# Shaping a helical minibinder for a GGDEF domain

How does a small helical protein fit a surface where greasy side chains lie among charged groups and exposed backbone? Burying hydrocarbon is favorable, but the shapes must match, and polar groups stripped of water need new partners. That is the problem posed by this site on a GGDEF domain-containing protein from Okeania sp. SIO2C2.

Target sequence: MNVFIQLGREKKPLSLIMCDIDFFKKYNDTYGHQQGDECLQQVAKAISKVVKLPTDLVARYGGEEFAIILSNTNLEGAIHLANIVQQQVYKLQIPHRNSPIYKQVSLSLGVSSIIPFPEATYQSLIAGADRALYQEKEKGRNQVIPYVGDIIMN

Starting minibinder, 94 residues: MSSEDKERLKARNEALIALITIIIIAIETGNFSIADAFGADYPDYVAERFPDLPPTPAEKKALELIAEYRKARKNGEDLEEILKQLQEALKELQ

Modelled complex:
Amino acid sequence: MNVFIQLGREKKPLSLIMCDIDFFKKYNDTYGHQQGDECLQQVAKAISKVVKLPTDLVARYGGEEFAIILSNTNLEGAIHLANIVQQQVYKLQIPHRNSPIYKQVSLSLGVSSIIPFPEATYQSLIAGADRALYQEKEKGRNQVIPYVGDIIMN
Amino acid sequence: MSSEDKERLKARNEALIALITIIIIAIETGNFSIADAFGADYPDYVAERFPDLPPTPAEKKALELIAEYRKARKNGEDLEEILKQLQEALKELQ
């Protein structure tokens, strides 16, 4: 029996990374909105330098919120990419004198993946990444947290 | 078609499948911000990365449905029929 006995049922993993700039409201209060817009541009550029594969999509979906869609990427691969994104933004060394954490701009990232199985729902992909991002803020920010709530039933 | 062009078409197809999946999830959950952002950005993404590769018939249909999704969202219109058509388009791309 081929290890691909379930080829007709095989599902390709899809991952979502949701990012938020740590203490960005405080950044704008400290430096003004023009400097905040420049910070957003630098962060977006850093993310785009990391996320280069033609299968991957990057978008800003909120004021300081970015998302990355990763095709054919399981949770482990998405976590790896999220860590690289976080490091590249931190390495920009954008000053943030009123950040409680590091005195420079940093990211919090939540990661979620859909793993194919018969009882899976797609609804957890977005909600899971969002919940993981929220938990990151509770744990002190500047981290990558995966959502692990949708375990393959079989 | 060159080996490189086949790889690029596969990559574009995979990105489009992922986008349609995100839009389907957004419609089913009522959480639209990510899907709206990627739907708006996708035409520019394709034009920048694949300027020399025209869409396949299945991709063209999917792009039209994404545009219809965006118009319906902007106008506050019902998404039920668009959801069904997106699900069908997803099967055709796979």

All structures and changes in binding described here come from computation, not experiment. Each step edits the baseline, the best design so far. Residues belong to the binder unless identified as the target's.

## L19A, F38Y and Y45F

What happens when L19A shortens a helix 1 side chain while F38Y adds a hydroxyl to helix 2 and Y45F removes one?

The set is predicted to weaken binding greatly. No reliable pose emerges, leaving the old contacts as clues. F38 lies against a hydrophobic target patch including L57, A67 and I69, and Y45 hydrogen-bonds to the backbone of target P54. Burying one hydroxyl and deleting another could both be costly.

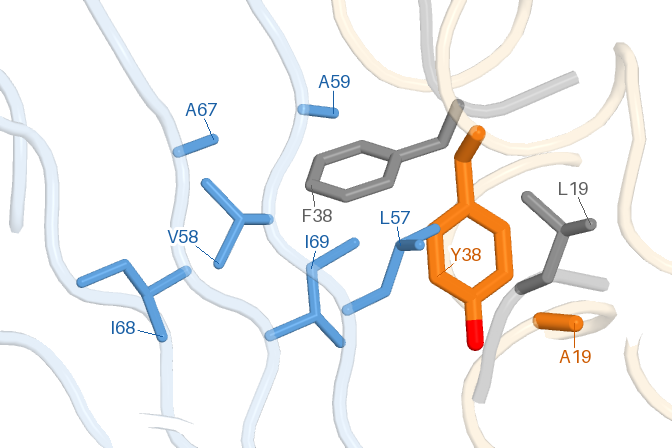
F38Y and L19A near target L57, A67 and I69, with old side chains gray, new ones orange and target residues blue. Only one of the repeated predictions is pictured each time, with dashes for its possible hydrogen bonds; the text goes by what most predictions agree on, which may be fewer bonds.

## T29S, N31S and I82V

How does trimming helix 1, the following loop and helix 4 with T29S, N31S and I82V affect binding?

Predicted binding is essentially unchanged, and the baseline stays. S29 gives up threonine's contact with target Q123, S31 only grazes target I126, and position 82 has no lasting contact either way. The lost packing seems to contribute little.

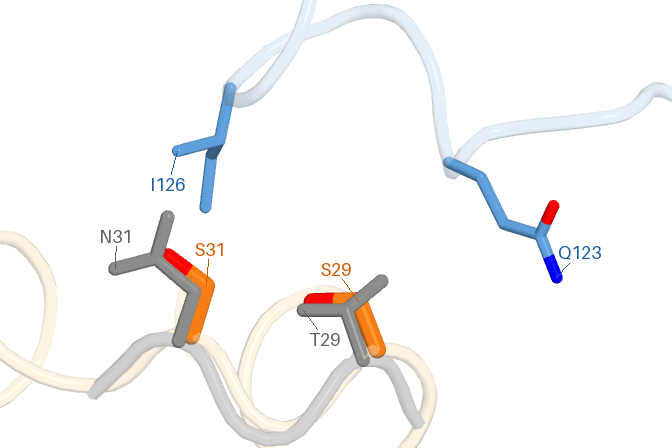
N31S and T29S beside target Q123 and I126.

## L19H, D41S and Y45P

What follows from L19H in helix 1, with D41S and Y45P in helix 2?

These edits are predicted to destabilize the complex severely, and the binder cannot be placed with confidence. L19 and D41 make only glancing contacts in the baseline. Proline, however, cannot supply Y45's hydrogen bond and tends to disrupt helices, making it a plausible cause.

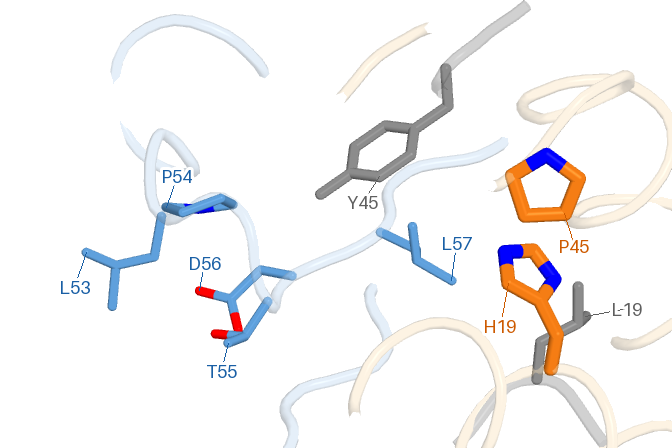
Y45P and L19H, overlaid on the earlier design's pose, near target P54, T55 and L57.

## I22V, I25G and S33D

What if I22V and I25G reduce bulk on helix 1 while S33D adds charge to helix 2?

The combination is predicted to strengthen binding and becomes the baseline. V22 keeps the contact with target I69, and D33 meets target Y61 more fully than serine does. G25 surrenders most of isoleucine's packing, but I24 and L90 now reach target Y122, and L19 settles against target L57. Some contacts early in helix 1 disappear. Removing bulk may let the helices reseat, though no single edit can be credited.

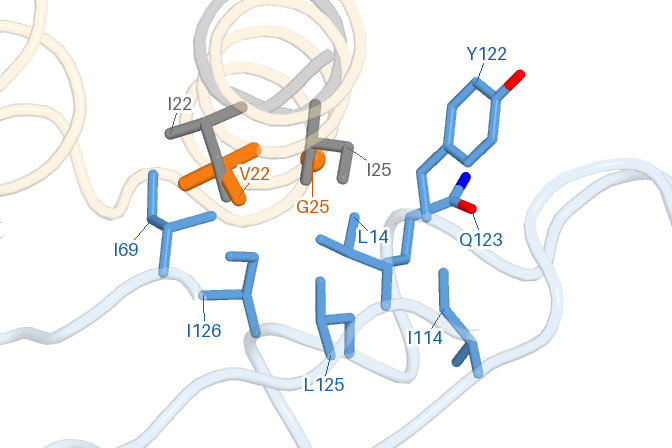
I25G and I22V among target I69, Y122, Q123 and I126.

## A37L and Y42W

How does helix 2 fare with the larger side chains of A37L and Y42W?

This pair is expected to reduce affinity sharply. L37 reaches target A59 as well as Y61, but W42 and L19 both lose their hold on target L57. New hydrogen bonds from E28 to the target backbone apparently do not compensate. The extra volume may shift the helix.

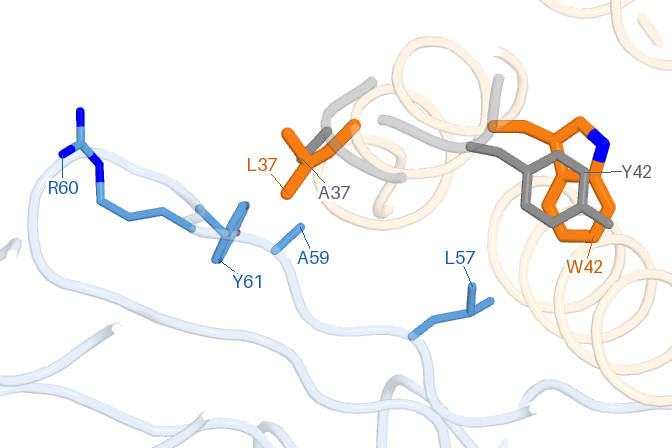
A37L and Y42W alongside target L57, A59 and Y61.

## L19V, D33S and Y45H

What do L19V, Y45H and the reversion D33S do to the first two helices?

They are predicted to diminish binding. H45 still rests on target L57 but lacks the bond to the backbone of target P54, probably because it is shorter than tyrosine. V19 and S33 only brush target L57 and Y61, respectively, so each edit loosens a contact.

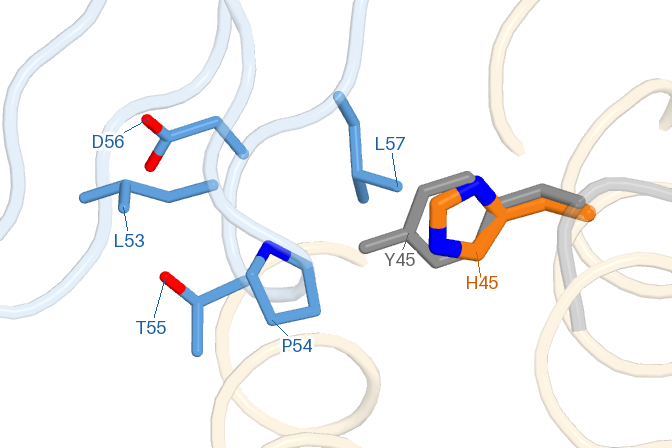
Y45H beside target P54, D56 and L57.

## A15V, A26L and D33E

What comes of enlarging helix 1 residues with A15V and A26L, and lengthening an acid with D33E?

The step is predicted to weaken binding substantially. V15 adds target L57 and L26 engages target I126. Meanwhile, E33 and A37 lose packing against target Y61, N31 against target I126, and I34 against target M18. Local gains appear to come at the expense of the wider fit.

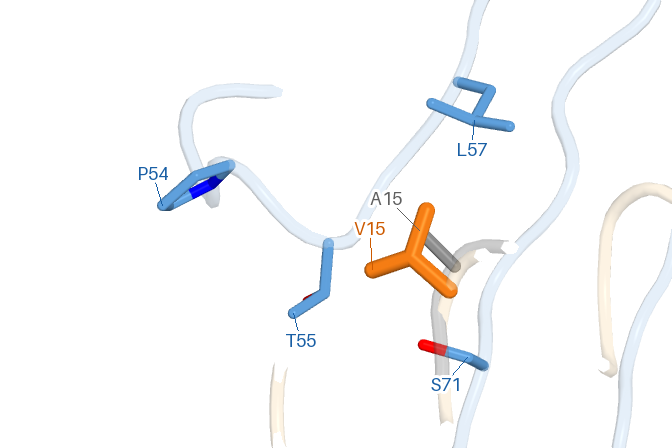
A15V near target T55, L57 and S71.

## V22Y, I34L and Q94F

How do V22Y in helix 1, I34L in helix 2 and Q94F at the C-terminus play out?

Together they are predicted to destabilize the complex greatly, with no trustworthy pose. In the baseline, V22 touches target I69, and I34 touches target M18 and Y61. Tyrosine may be too large for valine's space, although the other edits could contribute.

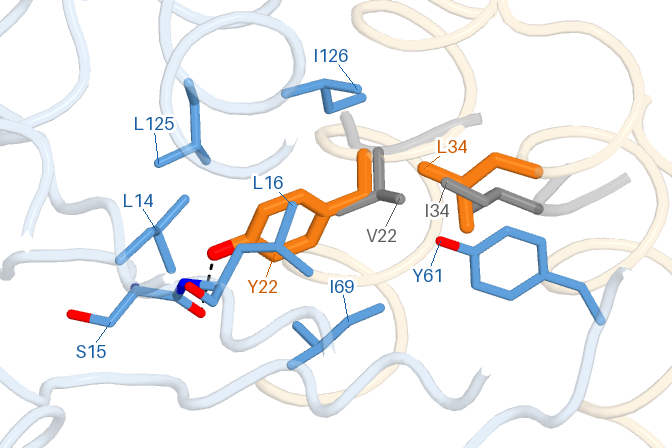
V22Y and I34L with target L16, Y61 and I69.

## L19W and Q94I

What results from an indole on helix 1, L19W, and a hydrophobic last residue, Q94I?

The edits are expected to reduce affinity by a wide margin. W19 stays on target L57, and I94 finds target P116 and F117. Yet helix 2 loses packing between D33 and target Y61, F38 and target V58, and Y42 and target L57. Tryptophan may be crowding that neighboring helix.

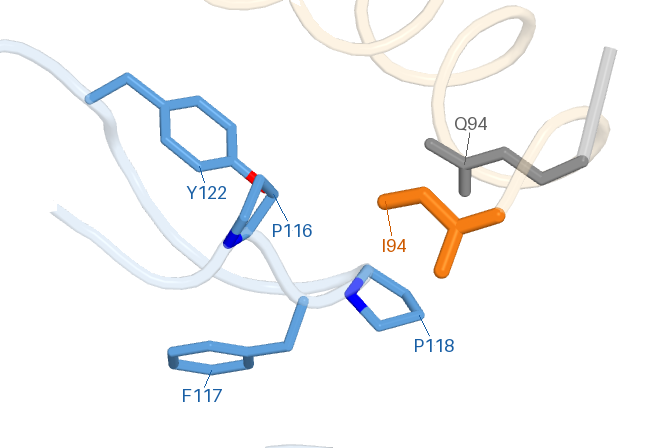
Q94I next to target P116, F117 and P118.

## A18Q and Q94Y

What is the effect of a longer polar residue in helix 1, A18Q, paired with Q94Y?

This is predicted to diminish binding steeply. Q18 keeps target L14 and adds target S71, while Y94 meets target F117. However, F38 leaves target V58, and R49 loses its hydrogen bond to the backbone of target D56. Position 18 may have little spare room.

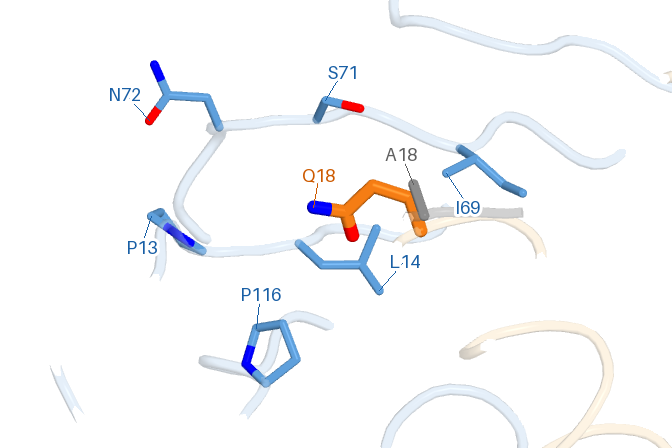
A18Q amid target L14, I69 and S71.

## V22A, I24V and A37V

What if helix 1 sheds carbon through V22A and I24V while helix 2 gains it through A37V?

The trio is predicted to weaken binding drastically, and the pose is uncertain. The baseline residues contact target I69, Y122 and Y61, respectively. Underfilling the first two sites or crowding the third could explain the result.

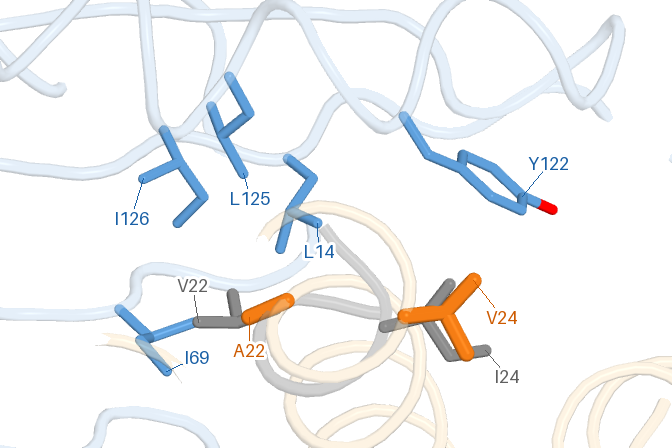
V22A and I24V near target I69 and Y122.

## T21I and N31R

How does binding respond to a greasier helix 1 residue, T21I, and a positive loop residue, N31R?

The pair is predicted to boost binding, and both edits enter the baseline. I21 keeps threonine's contacts with target L14 and Y122 and extends to target P116 and F117. Nearby, I17 also meets target F117. R31 stays against target I126 while forming a salt bridge with target D130. Hydrophobic burial and charge pairing may both help, even though D33 now approaches the like charge of target E65.

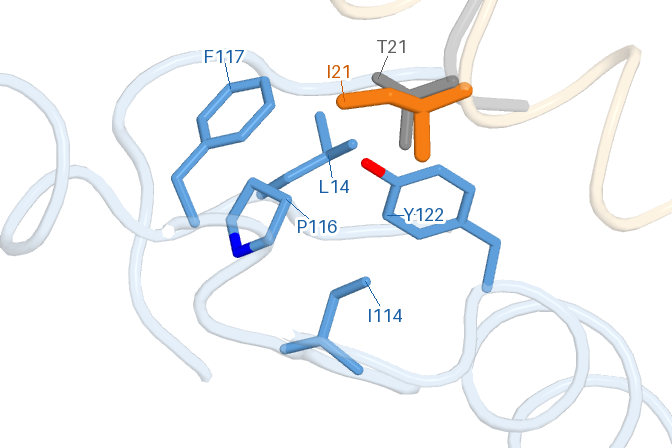
T21I among target L14, P116, F117 and Y122.

## A18I and F50M

What happens with a branched side chain in helix 1, A18I, and the loop edit F50M?

They are predicted to destabilize the complex considerably. I18 adds target I69 and S71, but A11 loses target P54 and Y42 loses target L57. M50 drops a faint contact with target P54. As with glutamine, a larger residue at 18 may prop the surfaces apart.

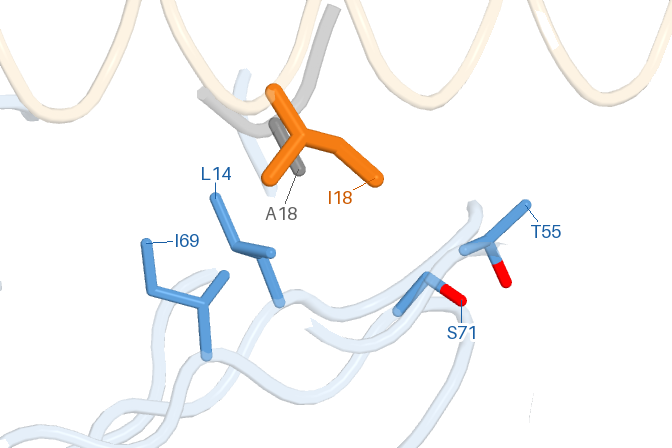
A18I beside target L14, I69 and S71.

## R31Q, F38W and Q94S

Where does binding go when R31Q removes a charge, F38W enlarges a helix 2 ring and Q94S shortens the last side chain?

The set is expected to reduce affinity. Q31 retains target I126 but loses the salt bridge to target D130. W38 touches the same target residues as phenylalanine, and S94 only skims target F117. The missing charge pair is a likely contributor, though a cost from tryptophan cannot be excluded.

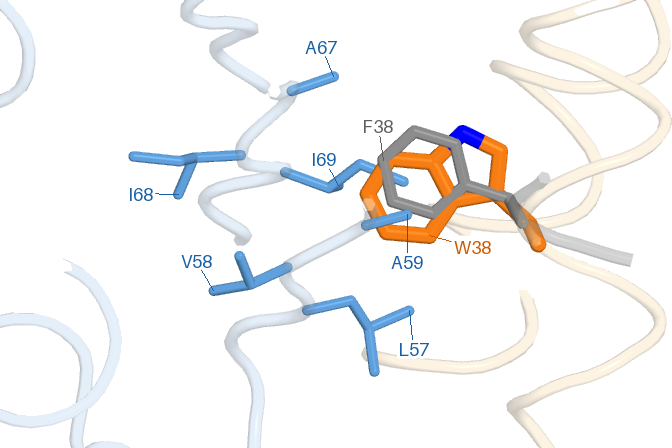
F38W against target L57, V58, A59, A67 and I69.

## V22M, E28K and A37V

What do V22M and the charge reversal E28K in helix 1 bring, together with A37V?

They are predicted to diminish binding greatly. M22 reaches target L16 and I126 as well as I69, K28 trades a hydrogen bond to target Q123 for a salt bridge with target E119, and V37 keeps target Y61. But I17 and I21 lose target F117, and L19 loses target L57. Added bulk may again disturb the seating.

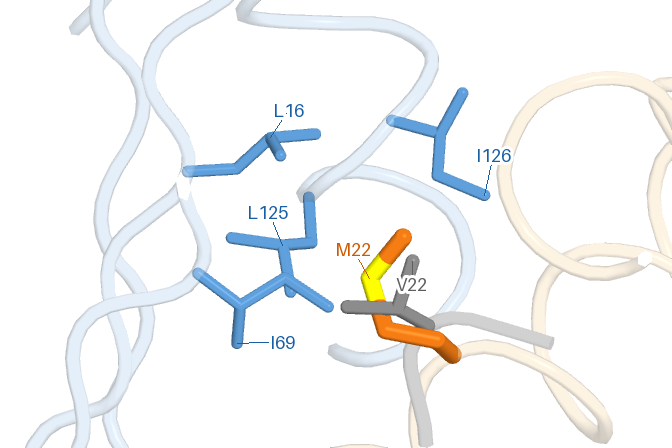
V22M with target L16, I69 and I126.

## Y45R and L90M

How do the flexible side chains of Y45R in helix 2 and L90M in helix 4 perform?

This step is predicted to weaken binding. M90 preserves contacts with target F117 and Y122. R45 bonds to the backbone of target V58, abandoning tyrosine's bond to target P54 and its packing on target L57. Tyrosine's combination of ring and hydroxyl seems better suited here.

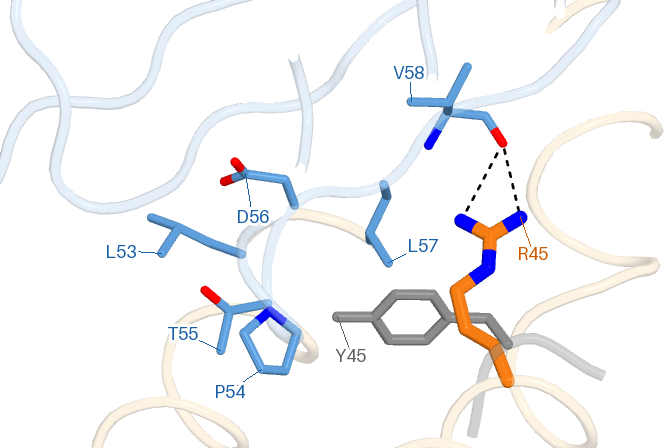
Y45R near target P54, L57 and V58.

## E14A and Q94S

What follows when E14A removes an acid from helix 1, alongside Q94S?

Affinity is expected to stay about level, so the baseline is retained. A14 loses the salt bridge with target K12, while S94 still contacts target F117. That bridge appears dispensable, perhaps because water competes for both charges.

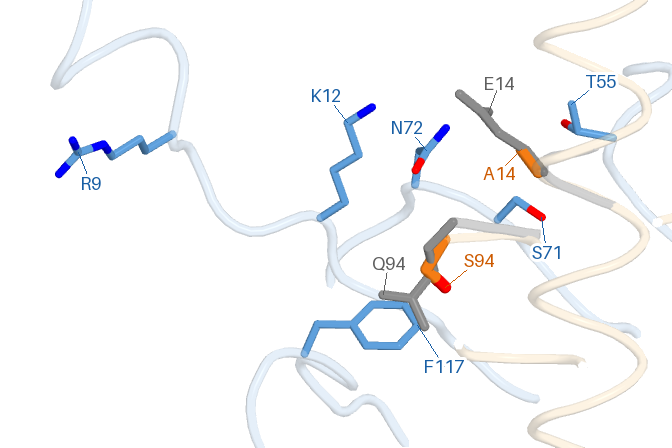
E14A and Q94S with target K12, S71 and F117.

## A15G, R31G and D41R

What is the outcome of placing glycines in helix 1 and the loop, A15G and R31G, with D41R in helix 2?

The edits are predicted to destabilize the complex. G15 scarcely reaches target T55, and G31 loses the bridge to target D130 and most contact with target I126. R41, like aspartate, makes only marginal contact. The losses at the glycines, or their flexibility, could account for the change.

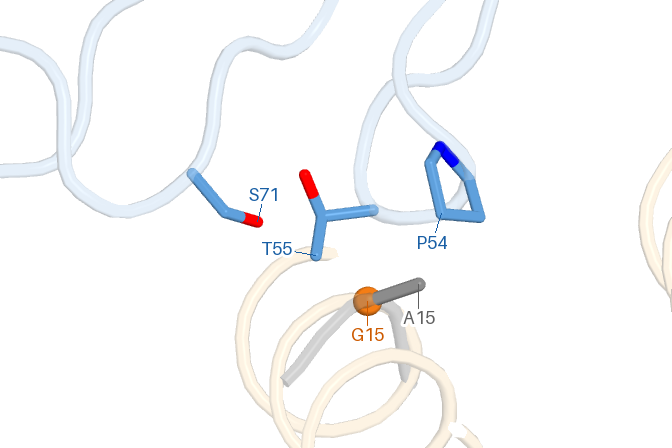
A15G beside target P54, T55 and S71.

## The resulting design and what the target wants

The best design carries T21I, I22V, I25G, N31R and S33D, which together are expected to enhance affinity greatly over the start.

Its sequence: MSSEDKERLKARNEALIALIIVIIGAIETGRFDIADAFGADYPDYVAERFPDLPPTPAEKKALELIAEYRKARKNGEDLEEILKQLQEALKELQ

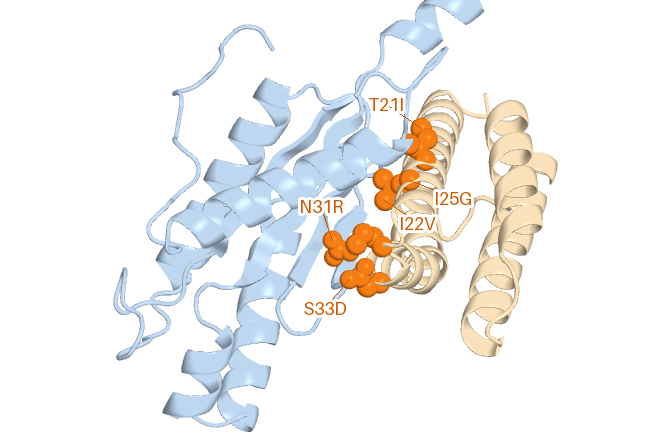
The whole final complex, with the target pale blue, the binder pale orange and side chains that differ from the start as orange spheres.

The predictions favor a closely fitted hydrophobic face with a few polar anchors, although grouped edits make each preference an inference. On helix 2, they favor F38 over the target strands bearing L57, A59, A67 and I69, with D33 and I34 against target Y61. Y42 and Y45 join L19 around target L57, and Y45 also bonds to the backbone of target P54.

On helix 1, they favor isoleucine at 21 for target L14, P116, F117 and Y122, supported by I17, I24 and helix 4's L90. Position 22 suits a modest branched side chain against target I69, alongside glycine at 25. In the following loop, arginine at 31 can pair with target D130.

The predictions argue against enlarging the alanines at 15, 18 and 37, replacing L19, F38 or Y45, or removing R31's charge. Larger side chains often gain a local contact while others vanish, so the favored binder stays small where its helices lie close to the target.